Designing a minibinder for a bacterial STAS domain

The surface our binder covers is a mostly helical patch on a bacterial STAS domain-containing protein. Alanine, valine and leucine side chains form its nonpolar middle, bordered by a tryptophan, a tyrosine, two lysines and a few other polar residues. Every structure and every verdict on binding here is computed rather than measured.

Target sequence: MTLSGELQAPQVNDLWQGRAEWWQDDQLELSGVATLDSAGLALLVKWAKAVLARGATPLLVGASSDFYTLANLYGVAGLFQSTPLTTEDA

Starting binder, 75 residues: MSFEEKAEKLKEEMIKKYGKHRVNFILWLAGDLVNKSEEEIEKDIKEYEKLGVPMSEDLKKDLREFIKLIKEANQ

In silico complex, binder last:
């Protein structure tokens, strides 16, 4: 599934309502996503949880640095594909 | 005090404890839990915690109470 534009509360509600179209995908393409807030991040965490529950690995393609900054702020960056900075320095 | 008013008051207290952005994130994350059984809610909370969503024991306790108040309000 390819997401684009804004991923904020109104878009999150629409995507949640239409989740049958994309919820089963193990990969989401985010290069077209310009903005994202806490609602958008929560939607992606819910999606990632569902992917992991079915035994697959959630993959985000083209996610911006702004996405990873927000994910780090909420402590969930490792859920998707990040290597925590402190893990490599041990 | 109605269940809706209790839920709003609890949300305000959570914002004071954890900050508005953290509470907004957690409540968006938990929005579908209001339609689930208590057993399913506990399973989902444990899975989010295992996945790395940071939830203190106090935050989890407040979240469970918030969900309960919303479910009661919807009755």
């Amino acid at each position: 599934m390819t997401l684009s534009g804004e991923l904020q509360a109104p878009q999150v509600n629409d995507l949640w309502q239409g989740r049958a179209e994309w919820w089963q995908d193990d990969q989401l393409e985010l290069s077209g996503v310009a903005t994202l807030d806490s609602a958008g991040l929560a939607l992606l965490v819910k999606w990632a949880k569902a992917v992991l529950a079915r035994g697959a690995t959630p993959l985000l393609v083209g996610a911006s640095s702004d996405f990873y900054t927000l994910a780090n702020l909420y402590g969930v960056a490792g859920l998707f594909q990040s290597t925590p900075l402190t893990t490599e320095d041990a | 005090m109605s269940f809706e008013e209790k839920a709003e008051k609890l949300k305000e207290e959570m914002i004071k404890k954890y900050g508005k952005h953290r509470v907004n994130f957690i409540l968006w994350l938990a929005g579908d839990l209001v339609n689930k059984s208590e057993e399913e809610i506990e399973k989902d909370i444990k899975e989010y915690e295992k996945l790395g969503v940071p939830m203190s024991e106090d935050l989890k306790k407040d979240l469970r109470e918030f969900i309960k108040l919303i479910k009661e309000a919807n009755q």

The binder's second helix lies across this patch, presenting H21, F25, W28, L29 and D32. Its third helix gathers D44, E47, Y48 and L51 around target K49, and the following loop adds V53 and P54. Each candidate is made from the best design so far, the incumbent, and judged against it. Mutations always name binder residues.

Q: True or false: relative to the starting design, F25I+G52Y would favor binding.

A: False; predicted binding is far worse, and the starting design stays. F25 covers target L41, A42, V45 and Y74, while loop residue G52 only grazes target G75 and V76. The candidate has no reliable placement, so either the lost ring or the bulkier loop could be responsible.

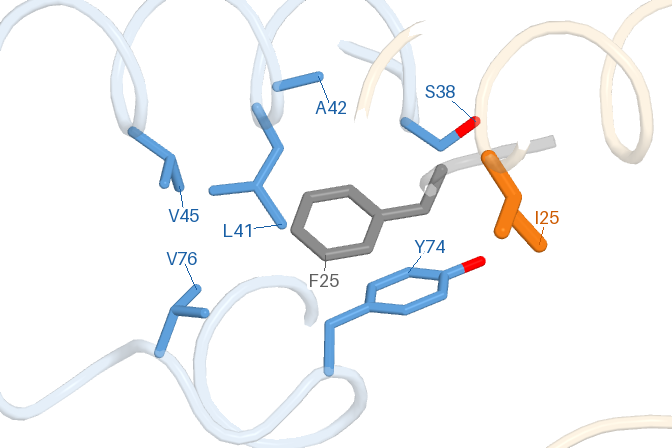
F25I beside target L41, A42, V45 and Y74, with the old side chain gray, the new one orange and target residues blue. These views use one predicted model apiece and draw its polar contacts as dashes; the text goes by what most predictions agree on, which may be fewer bonds.

Q: G31M: keep or toss, binding-wise?

A: Keep; modelled binding improves, giving a new incumbent. Glycine in the second helix merely brushes target K46, whereas methionine reaches target W16. Covering that ring with a flexible nonpolar chain probably helps, and methionine also suits a helix better. Nearby, the backbone hydrogen bond to target K46 passes from binder W28 to L29.

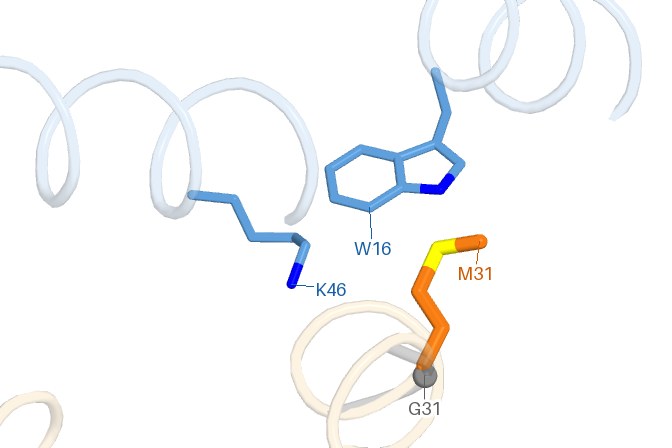
G31M beside target W16 and K46.

Q: Suppose we introduce F25M+W28N+L29Y+D32K. What happens to binding?

A: Predicted binding drops sharply, and the incumbent stays. These second-helix positions normally cover the nonpolar middle, and D32 forms a salt bridge with target K46. A lysine there could repel its former partner, but without a dependable bound structure we cannot divide the blame.

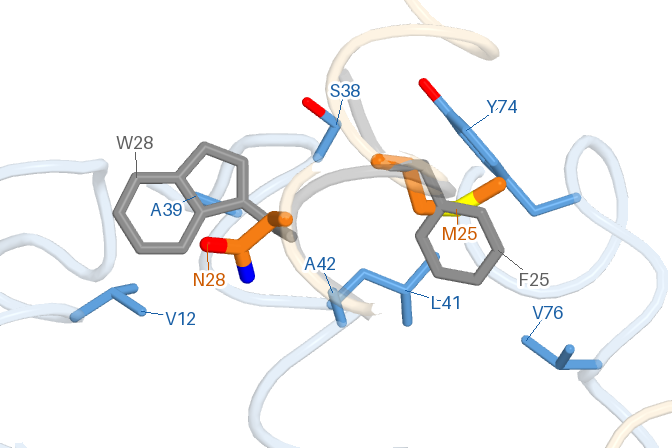
F25M+W28N laid onto the incumbent's pose, near target V12, A39, A42 and Y74.

Q: True or false: N24Y+L29K would bind better than the incumbent.

A: False; computed binding is much poorer, with no convincing docking, so both are dropped. N24 sits lightly against target S38, and L29 rests on target A42 and V45. Burying a charge on those nonpolar residues is plausibly costly, though the tyrosine may contribute.

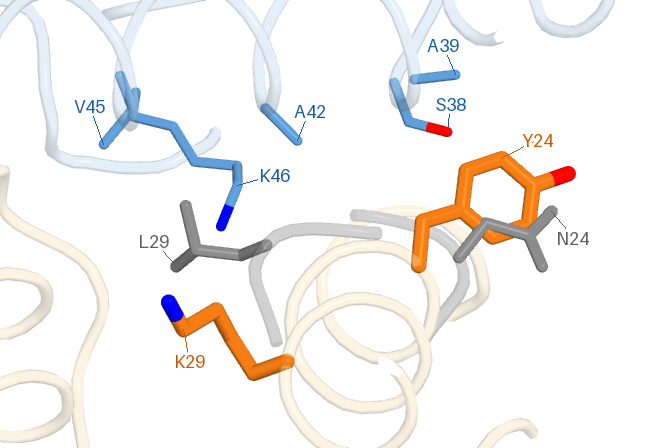
N24Y+L29K laid onto the incumbent's pose, near target S38, A42, V45 and K46.

Q: Do we keep or toss W28Y+K36M+P54K+I70M?

A: Keep; predicted binding improves, and all four carry forward. Y28 covers target A9, V12 and A39, as tryptophan does. K54 gives up proline's packing on target Y74 and G75 and only skims Y74. Positions 36, in a loop, and 70, in the fourth helix, make no lasting contact before or after. Elsewhere, binder H21 and N24 gain hydrogen bonds to target S38, and binder R22 settles against target Y74. The helix may be better seated, but no single mutation earns the credit.

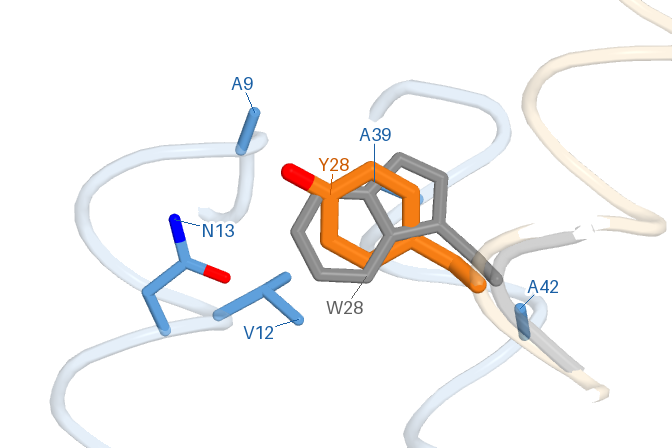
W28Y among target A9, V12, N13 and A39.

Q: What happens to binding if we introduce E12Q?

A: Predicted binding stays about level, so E12 remains. Neither glutamate nor glutamine at this first-helix position holds a contact with the target, which fits the indifference to charge.

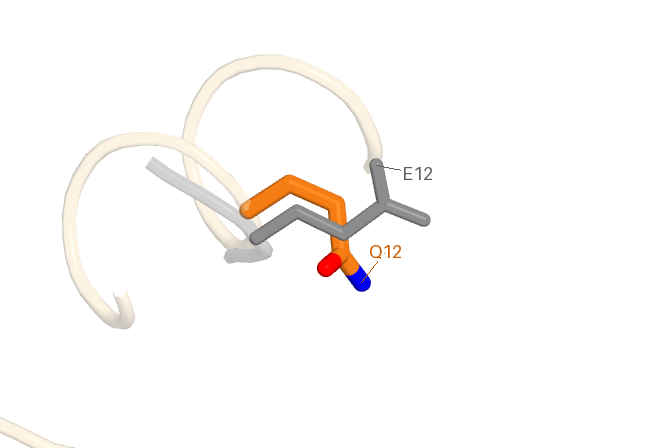
E12Q, with no target residue near enough to draw.

Q: True or false: L29W+L51W would favor binding.

A: False; it is expected to disfavor binding strongly, and the leucines stay. L29 meets target A42 and V45, while L51 meets target K49 and L79. Two large indole rings may not fit these spaces, although the candidate's placement is too uncertain to show a clash.

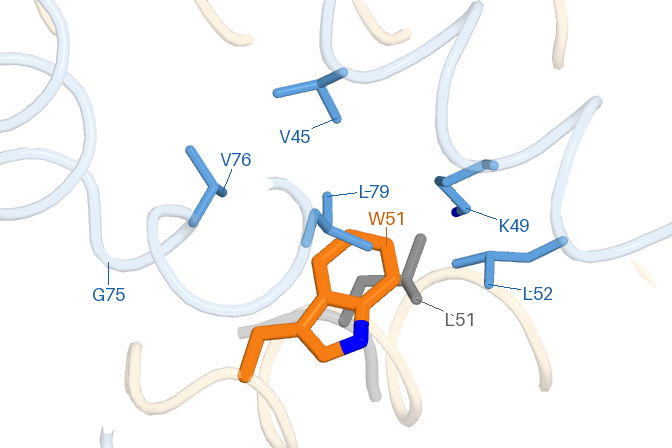
L51W near target K49, L52, V76 and L79.

Q: H21R+F25S+Y48R+L51V: keep or toss?

A: Toss; modelled binding worsens greatly, and no trustworthy complex emerges. In the incumbent, H21 makes backbone hydrogen bonds with target S38 and Y74, F25 covers the middle, and Y48 and L51 lean on target K49. Serine and valine offer less nonpolar surface, and R48 would bring positive charge near target K46 and K49. Any of these could hurt.

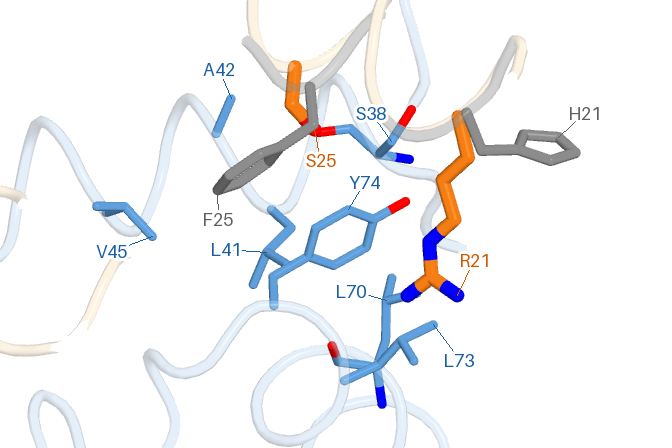
F25S+H21R laid onto the incumbent's pose, near target S38, L41, V45 and Y74.

Q: Say we make Y28I+L29F. How does binding respond?

A: Predicted binding decreases, so the incumbent holds. I28 retains target V12 and A39 but trades A9 for A42 and L43. F29 still covers target A42 and V45, with packing on K46 replacing the backbone hydrogen bond. Binder N24 also loses its bond to target S38, F25 its contact with target V45, and M31 its contact with target K46. The pair seems to unsettle its neighbors.

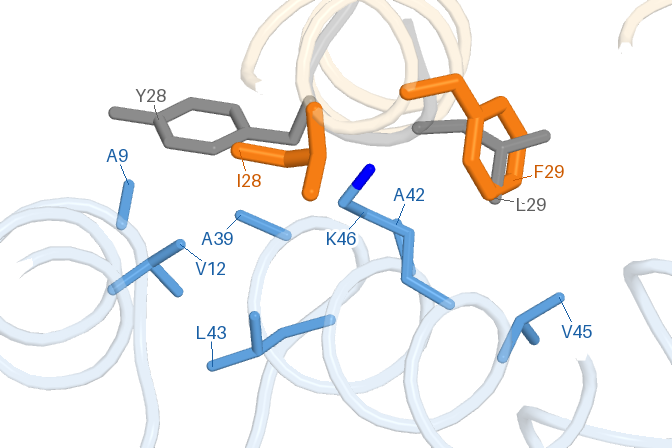
Y28I+L29F against target V12, A39, A42, V45 and K46.

Q: True or false: H21N+F25L+L51Y+V53I would improve on the incumbent.

A: False; computed binding falls steeply, and none is retained. Leucine shrinks the central side chain at 25, tyrosine adds bulk beside target K49 and L79, and positions 21 and 53 both border target Y74. With no credible binding geometry, the cause stays open.

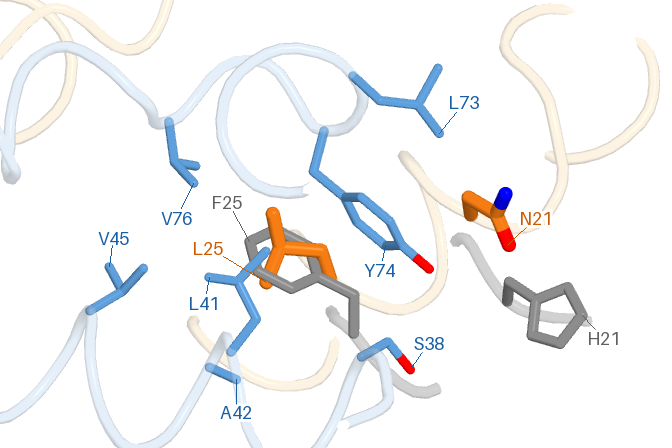
F25L+H21N near target S38, L41, A42 and Y74.

Q: Is D32W one to keep or to toss?

A: Toss; predicted binding is far weaker. Aspartate touches target W16 and pairs with the charge of K46. Tryptophan lies against target V12, W16 and K46 but cannot form that salt bridge. Binder H21 and N24 also lose their bonds to target S38. Extra nonpolar contact apparently cannot repay the lost polar ones.

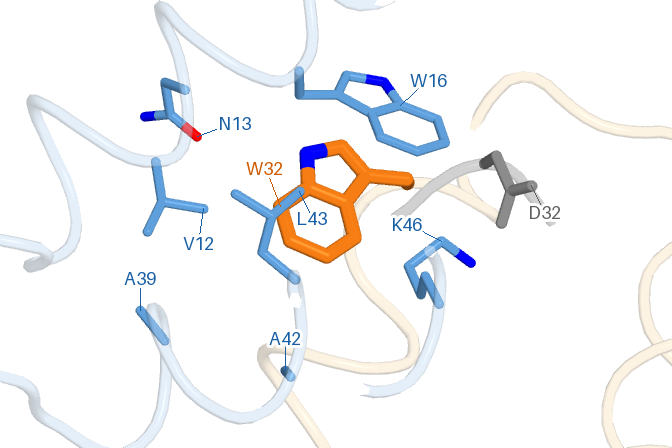
D32W beside target V12, W16 and K46.

Q: If we introduce M31W, what happens to binding?

A: It decreases in the prediction, and M31 stays. Methionine lies against both target W16 and K46, while tryptophan keeps only W16. Binder Y28 slips off target A9, and binder N24 loses its bond to target S38. This site seems to reward a pliable chain over either glycine or a broad, rigid ring.

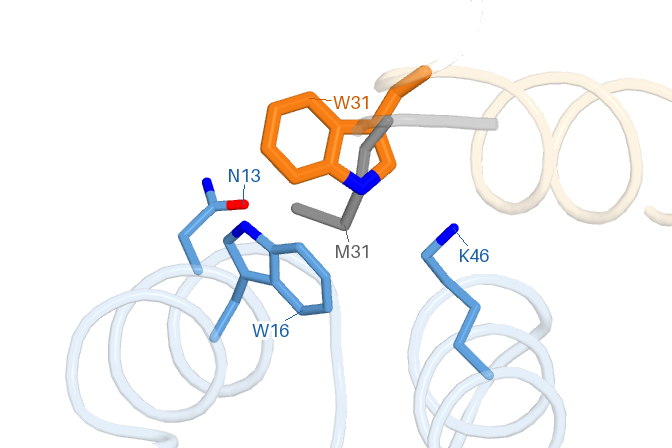
M31W beside target N13, W16 and K46.

Q: True or false: F25M alone would favor binding.

A: False; modelled binding suffers badly, so F25 remains. Methionine retains target L41, A42 and Y74 and reaches V76, but leaves S38 and V45. The hydrogen bonds from binder H21 and N24 to target S38 disappear too. This isolated mutation suggests that being nonpolar is not enough: the flat phenyl ring may seat this end of the helix. That also fits the earlier candidates that replace it.

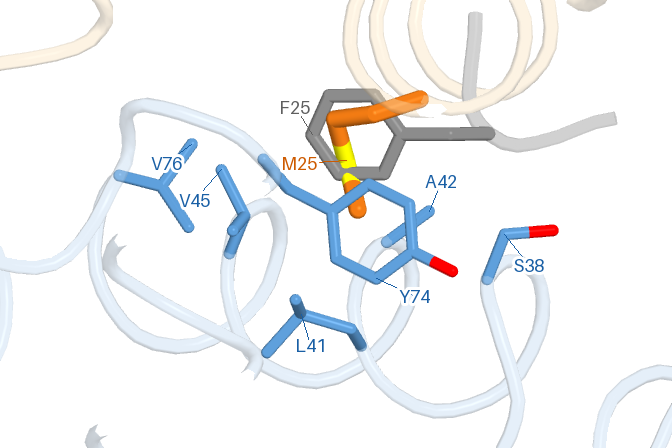
F25M among target S38, L41, A42, V45, Y74 and V76.

Q: H21M+D44Q+Y48W+L51Q: keep or toss, binding-wise?

A: Toss; expected binding is much worse, with no well-defined complex. Q44 cannot keep aspartate's salt bridge to target K49, W48 lacks the hydroxyl that likely bonds to target K46, and Q51 is polar where leucine meets target L79. Their effects cannot be separated from each other or from H21M.

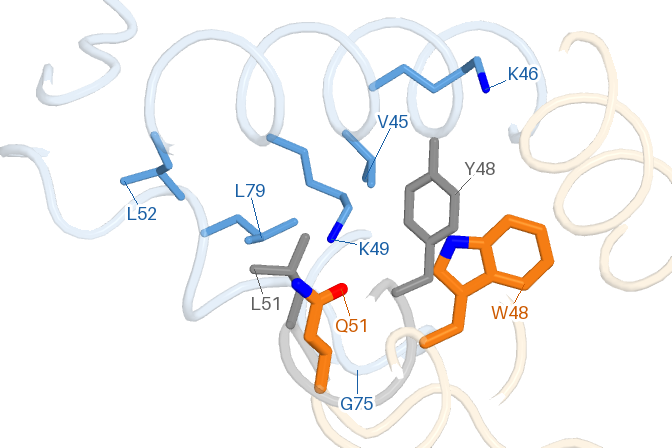
L51Q+Y48W near target V45, K46, K49 and L79.

Q: Suppose we make N24Y+L29F+D44I+Y48L. Where does binding go?

A: Far down, by prediction, and the incumbent stands. The replaced residues all make polar links to the target: N24 to S38, L29 and Y48 to K46, and D44 to K49. Disturbing them together may be too much, though the new contacts cannot be read with confidence.

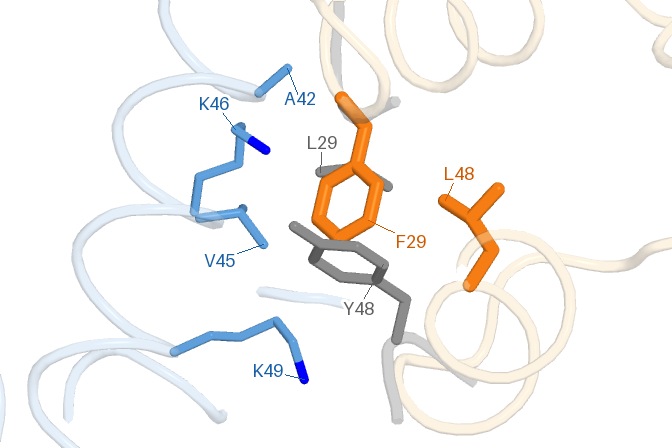
L29F+Y48L near target A42, V45, K46 and K49.

Q: True or false: relative to the incumbent, H21D+N24Q would favor binding.

A: True; predicted binding improves, and both carry forward. D21 keeps the backbone hydrogen bond to target S38, though not the one to Y74. Q24, one carbon longer than asparagine, bonds to target D37 as well as S38 and rests on A39. Binder Y28 also gains a hydrogen bond to target N13. The wider polar network is a plausible reason, with credit belonging to the pair.

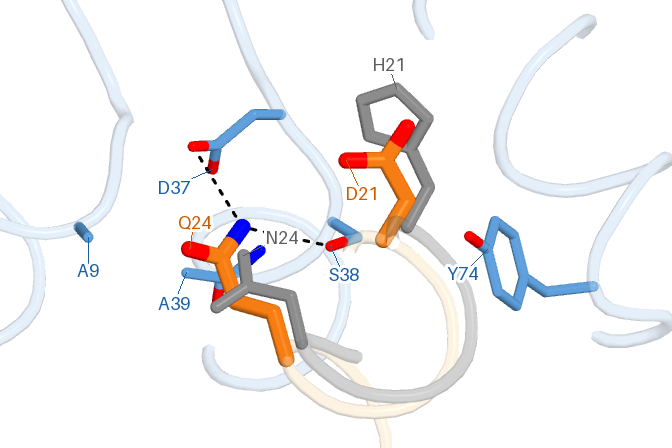
N24Q+H21D beside target D37, S38, A39 and Y74.

Q: L33M: keep or toss?

A: Keep; computed binding improves, making this the incumbent. Neither side chain at this second-helix position touches the target consistently, so the contacts do not explain the gain.

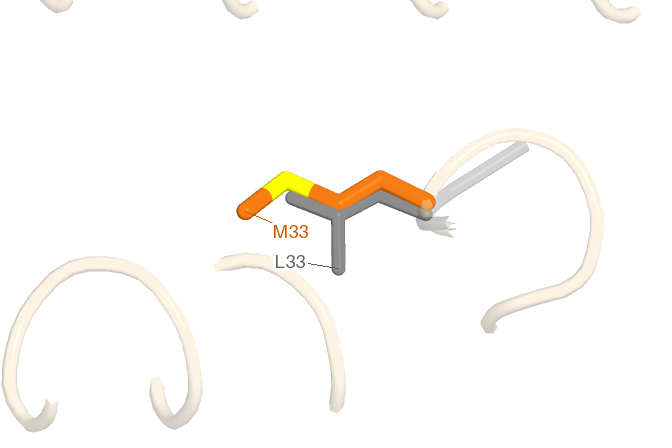
L33M, with no target residue close enough to appear.

The best design overall carries H21D+N24Q+W28Y+G31M+L33M+K36M+P54K+I70M. It is predicted to bind far better than the start, through a confidently modelled interface.

Final binder: MSFEEKAEKLKEEMIKKYGKDRVQFILYLAMDMVNMSEEEIEKDIKEYEKLGVKMSEDLKKDLREFIKLMKEANQ

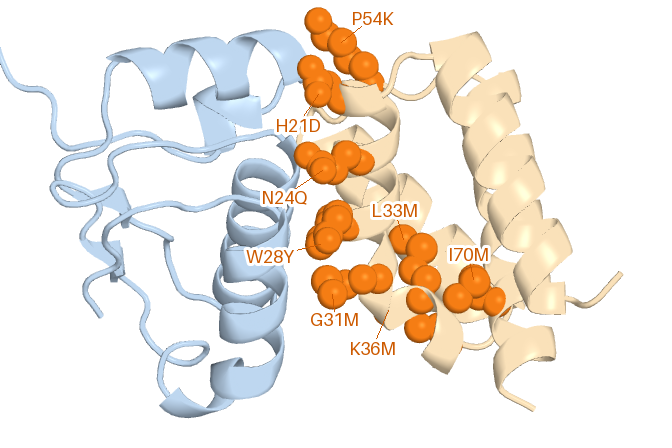
The whole final complex, with the target pale blue, the binder pale orange and side chains that differ from the start as orange spheres.

So what does this target want? The predictions favor a helix that sets phenylalanine at 25 and leucine at 29 over target A42 and V45, an aromatic ring at 28 against target A9, V12 and A39, and a flexible methionine at 31 on target W16. Around that core, they favor D21 and Q24 hydrogen bonding near target S38, aspartate at 32 pairing with target K46, and acids at 44 and 47 pairing with target K49, supported by packing from binder Y48 and L51.

They most clearly disfavor methionine at 25 and tryptophan at 32, and less severely tryptophan at 31. Bulky or charged residues at 29 and replacements at 44, 48 or 51 also look risky, though that evidence comes only from combined mutations.